Designing a minibinder for an SMI1/KNR4 family protein

A lysine on one loop of the target meets the starting minibinder through backbone hydrogen bonds, packing and a salt bridge. The target is an SMI1/KNR4 family protein from Campylobacterales. All structures and outcomes here are computed predictions, and no binding has been measured.

Target sequence: MRFMFVEHCEIKDILDLKLKQEVIDFLIKNNAGTPKNRELHINGRIYVFNNVLNFNPNSKYENVRDYIKNLKDILDNEIPFGRDGFGNIYLVDLDSCLVRFYEHESGNKIELLPFNSFVKLFRMDDDI

Starting binder sequence: MKKIKFADDDAEFLPMFYIELPGGYVAEISFELKEEDGKEYIEANASLEKKSGILGEKDFIVEIDEDLSEEEILEKVEKKAKKVSEKLLKEVLQ

Predicted starting complex, target first:
Amino acid sequence: MRFMFVEHCEIKDILDLKLKQEVIDFLIKNNAGTPKNRELHINGRIYVFNNVLNFNPNSKYENVRDYIKNLKDILDNEIPFGRDGFGNIYLVDLDSCLVRFYEHESGNKIELLPFNSFVKLFRMDDDI
Amino acid sequence: MKKIKFADDDAEFLPMFYIELPGGYVAEISFELKEEDGKEYIEANASLEKKSGILGEKDFIVEIDEDLSEEEILEKVEKKAKKVSEKLLKEVLQ
């Protein structure tokens, strides 16, 4: 059995922000990766999670810095970290670690889950 | 340039790599090394995208000969992914 290493994210280049450790740990582990379980069931709705954005500073594809720039009028103490592949964006609040879903067409933000609960949705099996 | 690694069977996330296509299209490739009955193979997905979203996708298999190194396996995956992605683009554009 081999360990997966998603495209390496250098910690000193993670936006120079005071991210909570649980967010940092997730991003280092899963940078630019796509979950095996893409369909997240939250509050009776299915949300598609296509991939984690790329936090490496020189990434050509899905560079988080481009997303931050393009979303600057939308972000409020938040960073983007994932996308659904249909123009919608997953955000995490820098202080509360609440995960929000930004709907591009409506301009709405939907509060989903605390980050530590949100990432548990990617588990493949009942891990009891 | 890119460092692509195999994922464990119990990994929650798979790596992705990208193939640039004519017309500003990009294929996003994810893959997983599998083993059944002592034989290894790759399960992979190509997801065709242009800036605004995913336009189509296709699953494919890459067979692995017993003598291939990890680097040789990854080269074989990339080669087949390119063929699959080019075919997918033609299907989407038609």
């Amino acid at each position: 059995m081999r360990f997966m290493f998603v495209e390496h994210c250098e910690i000193k280049d993670i936006l120079d922000l005071k991210l909570k450790q649980e967010v940092i740990d997730f991003l280092i582990k899963n940078n630019a990766g796509t979950p095996k379980n893409r369909e997240l069931h939250i509050n009776g709705r299915i949300y598609v999670f296509n991939n984690v954005l790329n936090f490496n500073p020189n990434s050509k594809y899905e560079n988080v810095r481009d997303y931050i720039k393009n979303l600057k009028d939308i972000l409020d103490n938040e960073i983007p970290f994932g996308r659904d592949g249909f123009g919608n964006i997953y955000l995490v609040d820098l202080d509360s670690c609440l995960v929000r879903f930004y709907e591009h067409e409506s301009g709405n933000k939907i509060e989903l889950l605390p980050f530590n609960s949100f990432v548990k949705l990617f588990r493949m099996d009942d891990d009891i | 340039m890119k460092k692509i690694k195999f994922a464990d069977d119990d990994a929650e996330f798979l790596p992705m790599f990208y193939i640039e296509l004519p017309g500003g299209y990009v294929a996003e490739i994810s893959f997983e090394l599998k083993e059944e009955d002592g034989k290894e193979y790759i399960e992979a997905n190509a997801s065709l995208e242009k800036k605004s979203g995913i336009l189509g996708e296709k699953d494919f298999i890459v067979e692995i000969d017993e003598d291939l190194s990890e680097e040789e396996i990854l080269e074989k995956v990339e080669k087949k992914a390119k063929k699959v992605s080019e075919k997918l683009l033609k299907e989407v554009l038609q």

That lysine is the target's Lys36. Every replacement is made in the binder, and each trial begins from the baseline, the best design so far.

Trial 1. Problem: Binder Pro15, in a loop, rests against target Met4. What does Pro15Lys do? Solution: It underperforms in silico and is dropped. The lysine only grazes target Lys29, so the likely cost is the lost nonpolar contact or proline's hold on the loop's shape.

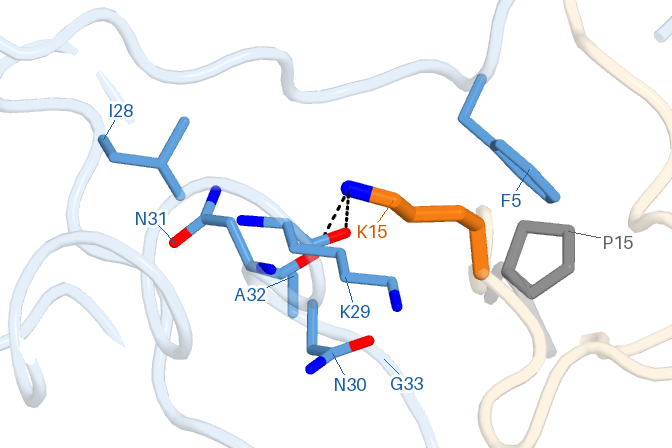
Pro15Lys, with the old side chain gray, the new one orange and target residues blue, including Phe5, Lys29 and Asn30. These views use one predicted model apiece and draw its polar contacts as dashes; the description keeps to bonds found in a majority of the models.

Trial 2. Problem: Binder loop residue Phe13 sits among target Phe26, Asn30, Gly33, Thr34, Pro35, Val52 and Phe122. Binder Lys5 touches target Phe5, and binder Ser30 brushes target Thr34. How do Lys5Arg, Phe13Ser and Ser30Ala fare together? Solution: They score far below the baseline and are discarded. The binder can no longer be placed reliably. Emptying the largely nonpolar pocket is a plausible cause, though no replacement is isolated.

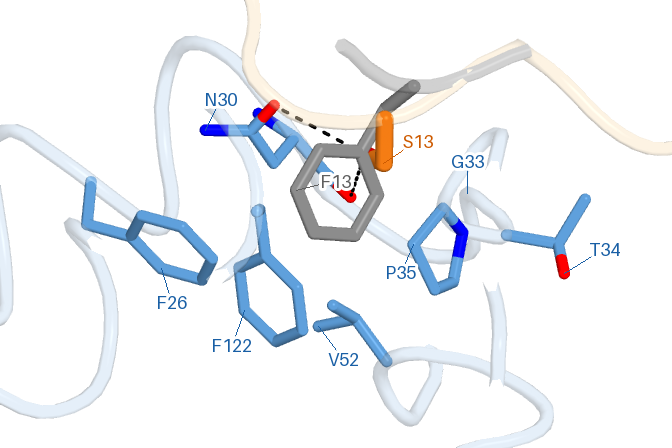
Phe13Ser among target residues including Phe26, Val52 and Phe122.

Trial 3. Problem: Binder Gly53, on the fourth strand, scarcely reaches target Gly85. What follows from Gly53Arg? Solution: It is expected to enhance affinity and enters the baseline. The arginine lies against target Phe86 and Gly87, and binder Ser52 gains a backbone hydrogen bond to target Arg83. The long side chain probably covers surface that glycine leaves bare.

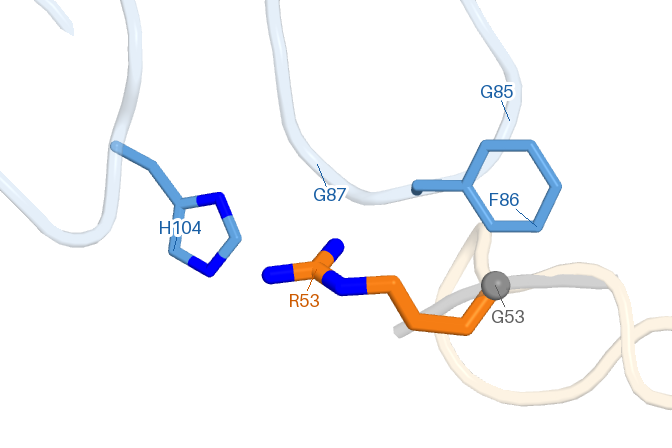
Gly53Arg beside target Gly85, Phe86, Gly87 and His104.

Trial 4. Problem: Binder Met16, on the first strand, contacts target Thr34 and Asn51. Does Met16Arg change the prediction? Solution: It scores about level with the baseline and is not kept. Arginine retains those contacts and adds packing with target Gly33, hydrogen bonds to the backbone of target Val6 and Ala32, and a salt bridge to target Glu62. Repulsion from target Arg83 may offset these gains.

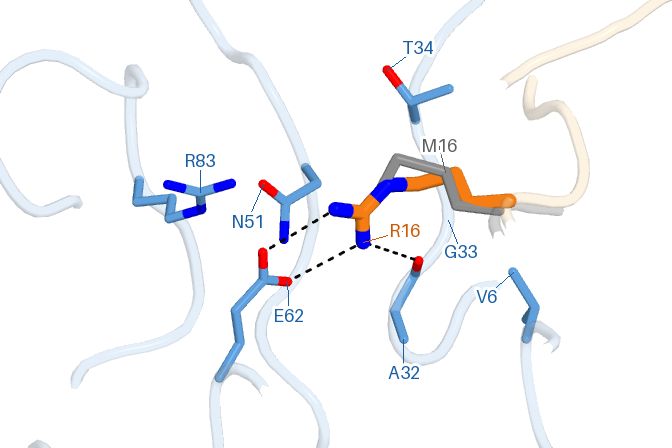
Met16Arg with target Val6, Thr34, Asn51, Glu62 and Arg83.

Trial 5. Problem: Binder Ser47, on the third strand, has no lasting target contact, while Met16 still meets target Thr34 and Asn51. What if Met16Arg comes with Ser47Gln? Solution: The pair outperforms the baseline in silico, and both are carried forward. Arg16 makes the same contacts as in trial 4, and Gln47 hydrogen-bonds to target Asn50, although binder Phe17 leaves target Phe3. Since Met16Arg alone is neutral, glutamine's longer reach likely makes the difference, at least alongside Arg16.

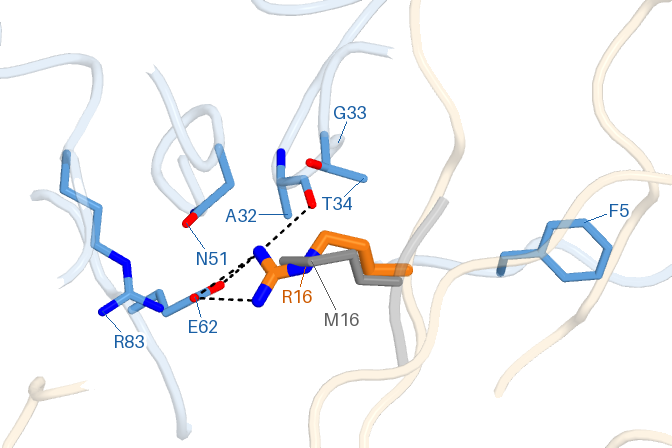
Met16Arg with target Ala32, Thr34, Asn51, Glu62 and Arg83.

Trial 6. Problem: Binder loop residue Glu12 pairs its backbone with target Lys36 and leans on target Phe122 and Arg123. Binder Glu70, in the helix, has no stable contact. What do Glu12Val and Glu70Asn do? Solution: They are expected to hurt greatly, and the baseline stands. Val12 loses target Phe122, Asn70 remains unengaged, and the binder shifts, giving up contacts with target Phe5 and Tyr61. Short, branched valine may suit this loop poorly, but the two effects cannot be separated.

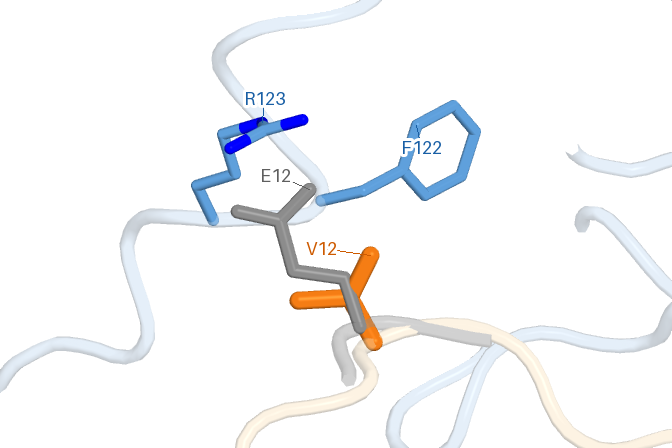
Glu12Val next to target Phe122 and Arg123.

Trial 7. Problem: Binder Glu78, in the helix, makes no consistent target contact. How does Glu78Ala compare? Solution: The prediction is essentially unchanged, so glutamate stays. Alanine touches target Phe3 while binder Phe17 loses target Phe5, perhaps an even trade.

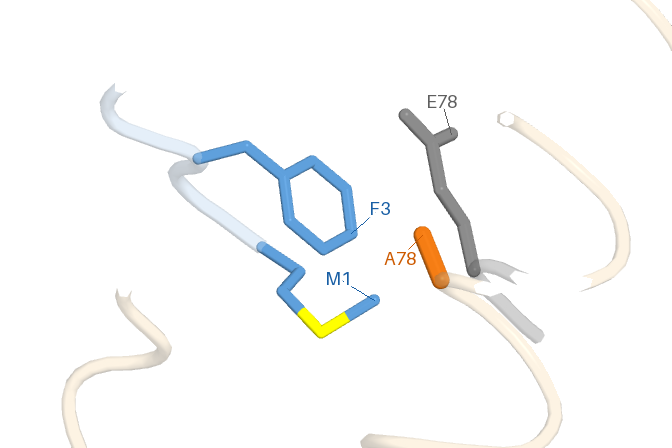
Glu78Ala near target Met1 and Phe3.

Trial 8. Problem: Binder loop residue Ile4 touches target Phe5. On the binder's second strand, Glu28 lies near the like-charged target Glu62, and Ile29 has no regular target partner. What comes of Ile4Pro, Glu28Met and Ile29Val? Solution: The design scores above the baseline and replaces it. Pro4 keeps target Phe5, Met28 settles against target Glu62, Val29 stays out of contact, and binder Arg16 loses target Gly33. Relief of charge repulsion is a reasonable explanation, but the credit belongs to the set.

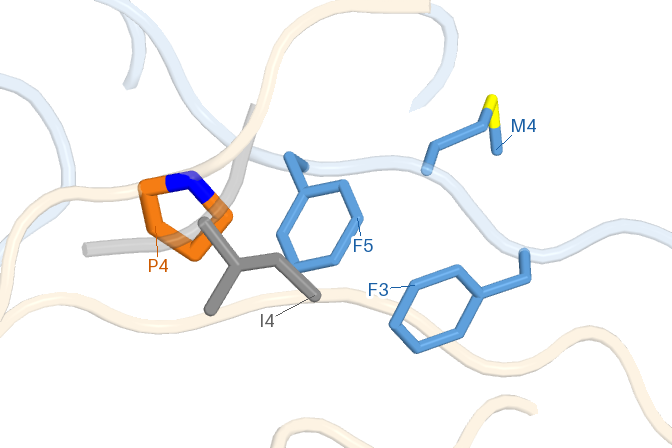
Ile4Pro beside target Phe3, Met4 and Phe5.

Trial 9. Problem: Binder Phe13 fills its pocket. On the first strand, binder Tyr18 pairs its backbone with target Met4, contacts target Met4, Val6, Tyr61 and Glu62, and hydrogen-bonds to target Asn54 and Glu62. Its neighbour Ile19 skims the target's N-terminus. How do Phe13Ala, Tyr18Ala and Ile19Glu fare? Solution: They are expected to reduce affinity sharply and are dropped. Ala13 reaches only target Asn30, Gly33 and Thr34, Ala18 only target Tyr61, and Glu19 nothing consistently. The binder shifts and loses its backbone bonds to target Lys36. Removing both rings probably undermines the interface.

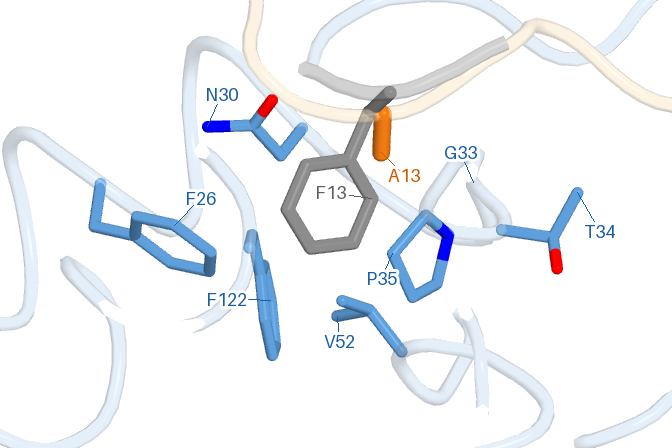
Phe13Ala with target Phe26, Asn30, Gly33, Thr34 and Phe122.

Trial 10. Problem: Binder Phe13 occupies the pocket, and Glu78 now touches target Phe3. What do Phe13Tyr and Glu78Met do? Solution: The pair underperforms in silico and is set aside. Tyr13 keeps its pocket contacts except target Gly33, and Met78 adds target Phe5. However, binder Asp9 and Ser52 lose backbone bonds to the target, and binder Glu12 leaves target Phe122. The pocket may accommodate a hydroxyl poorly, though tyrosine is not tested alone.

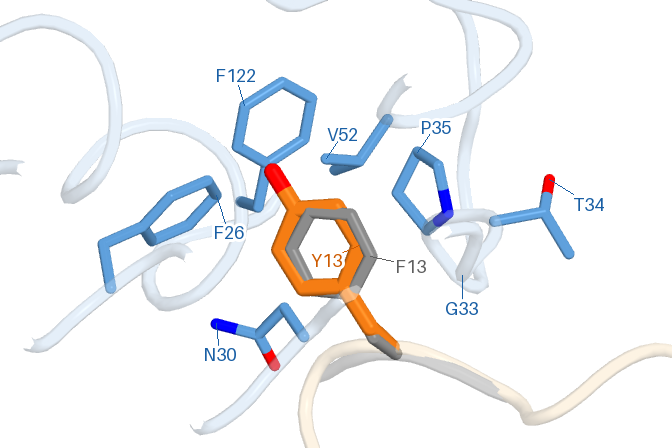
Phe13Tyr with target Phe26, Gly33, Val52 and Phe122.

Trial 11. Problem: Binder Phe13 reaches target Val52 in the pocket, and binder Arg53 covers target Phe86 and Gly87. What about Phe13His with Arg53Gln? Solution: This scores below the baseline, and neither is kept. His13 loses target Val52, while Gln53 only brushes the target's Gly85 to Gly87 loop. Both side chains are smaller, so reduced packing at either site could be responsible.

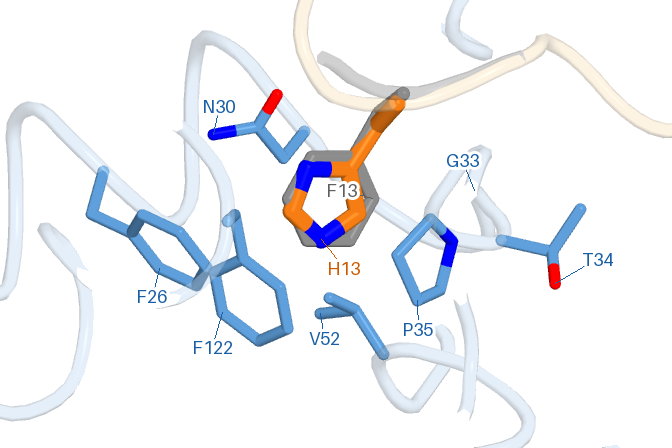
Phe13His with target Phe26, Pro35, Val52 and Phe122.

Trial 12. Problem: Binder Lys2, in the opening loop, lightly touches target Phe5 and Glu7. Does Lys2Arg matter? Solution: It is neutral in silico, and lysine remains. Arginine finds no lasting contact, suggesting that this position contributes little.

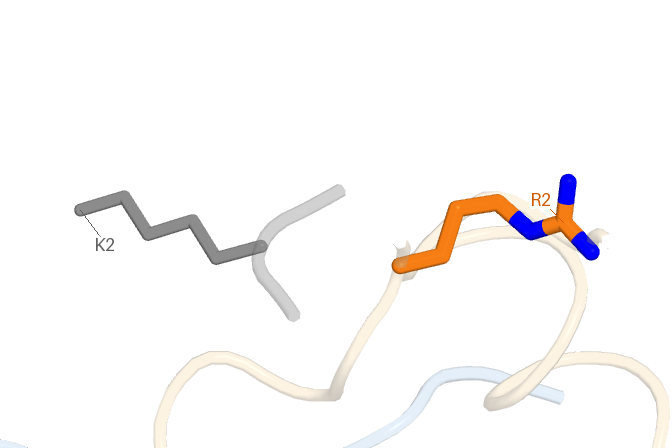
Lys2Arg, with the old binder laid onto the new pose and no target residue close enough to draw.

Trial 13. Problem: Binder loop residue Leu14 pairs its backbone with target Thr34 and rests on target Lys36. Binder Gln47 bonds to target Asn50, and binder Arg53 covers target Phe86 and Gly87. How do Leu14His, Gln47His and Arg53Met compare? Solution: They are expected to hurt and are discarded. Both histidines preserve the old contacts, but Met53 misses target Gly87. Binder Asp9 loses its bond to target Lys36, and binder Tyr18 its bonds to target Asn54 and Glu62. These scattered losses may add up, with no single replacement clearly responsible.

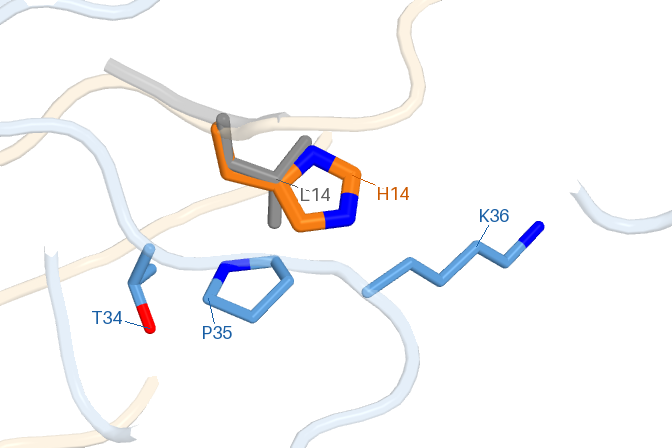
Leu14His beside target Thr34, Pro35 and Lys36.

Trial 14. Problem: Binder loop residue Lys3 grazes target Phe5. Binder Arg16 engages target Ala32, Thr34, Asn51 and Glu62, and binder Arg53 lies on target Phe86 and Gly87. What follows from Lys3Ile, Arg16Ser and Arg53Glu? Solution: The design underperforms by a wide margin in silico and is dropped. Ile3 has no stable contact, Ser16 makes only a backbone bond to target Val6, and Glu53 hardly reaches target Gly85. Binder Tyr18 also loses its side-chain hydrogen bonds. Giving up both arginines plausibly weakens separate patches at once.

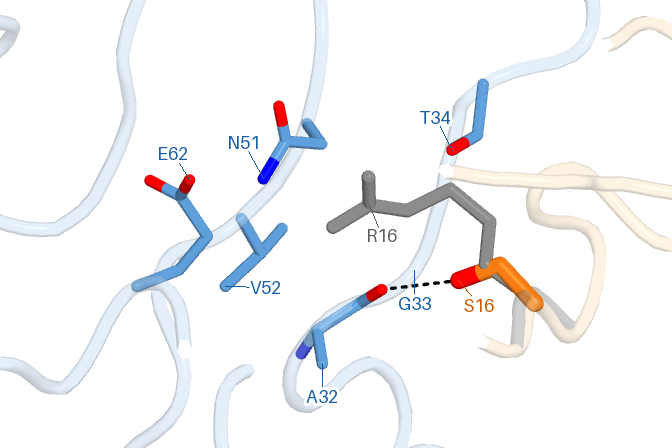
Arg16Ser with target Ala32, Thr34, Asn51 and Glu62.

Trial 15. Problem: Binder Arg16 bonds to target Ala32, lies along target Thr34 and Asn51, and forms a salt bridge with target Glu62. What does Arg16His do alone? Solution: It is expected to reduce affinity, so arginine stays. Histidine holds only target Ala32, and binder Tyr18 loses its bond to target Asn54. Since methionine matches arginine in trial 4, length and flexibility probably matter more here than charge.

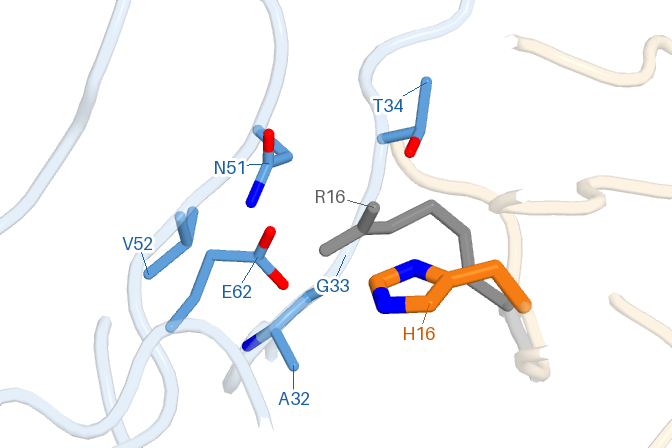
Arg16His with target Ala32, Thr34, Asn51 and Glu62.

Trial 16. Problem: Binder Phe13 sits in the pocket, Arg16 reaches target Thr34, Asn51 and Glu62, and binder Arg53 covers target Phe86 and Gly87. How do Phe13Tyr, Arg16Ala and Arg53Leu fare? Solution: They score far below the baseline and are not kept. Tyr13 retains the pocket contacts, but Ala16 has only a backbone bond to target Val6, Leu53 touches only target Phe86, and the binder shifts. Lost reach at positions 16 and 53 may compound any cost of the hydroxyl.

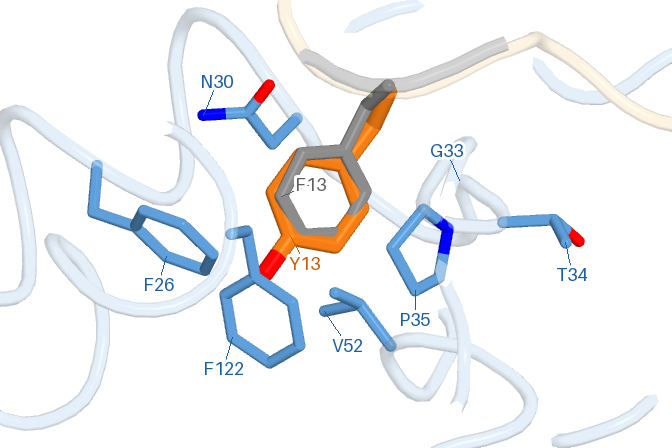
Phe13Tyr among target Phe26, Asn30, Val52 and Phe122.

The best design overall comes from trial 8. It carries Ile4Pro, Met16Arg, Glu28Met, Ile29Val, Ser47Gln and Gly53Arg, scores far above the start, and has a confidently predicted interface.

Final binder sequence: MKKPKFADDDAEFLPRFYIELPGGYVAMVSFELKEEDGKEYIEANAQLEKKSRILGEKDFIVEIDEDLSEEEILEKVEKKAKKVSEKLLKEVLQ

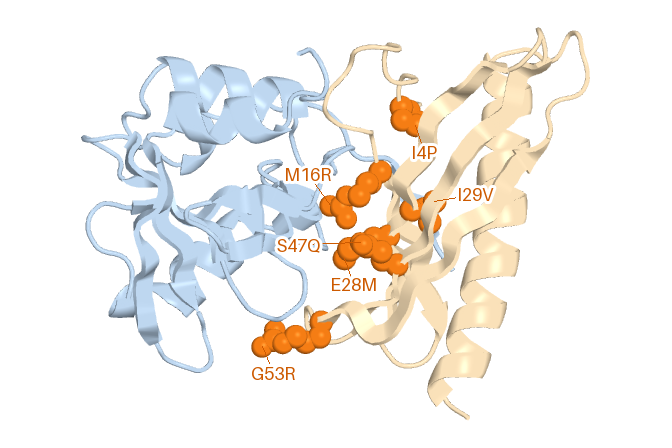
The whole final complex, with the target pale blue, the binder pale orange and side chains that differ from the start as orange spheres.

Against this target, the predictions favor a binder whose backbone pairs with target Arg2, Met4, Thr34, Lys36 and Gly85. On that frame, they favor a long, flexible side chain at binder position 16 to reach target Thr34 and Asn51, glutamine at 47 to bond with target Asn50, and arginine at 53 to cover target Phe86 and Gly87. On the less direct evidence of combined replacements, they also favor phenylalanine at 13 in the pocket lined by target Phe26, Val52 and Phe122, tyrosine at 18, and an uncharged residue at 28 beside target Glu62. They argue against lysine in place of binder Pro15 and shorter side chains at 16, and more tentatively against valine at 12, smaller or more polar residues at 13, and shorter or acidic ones at 53.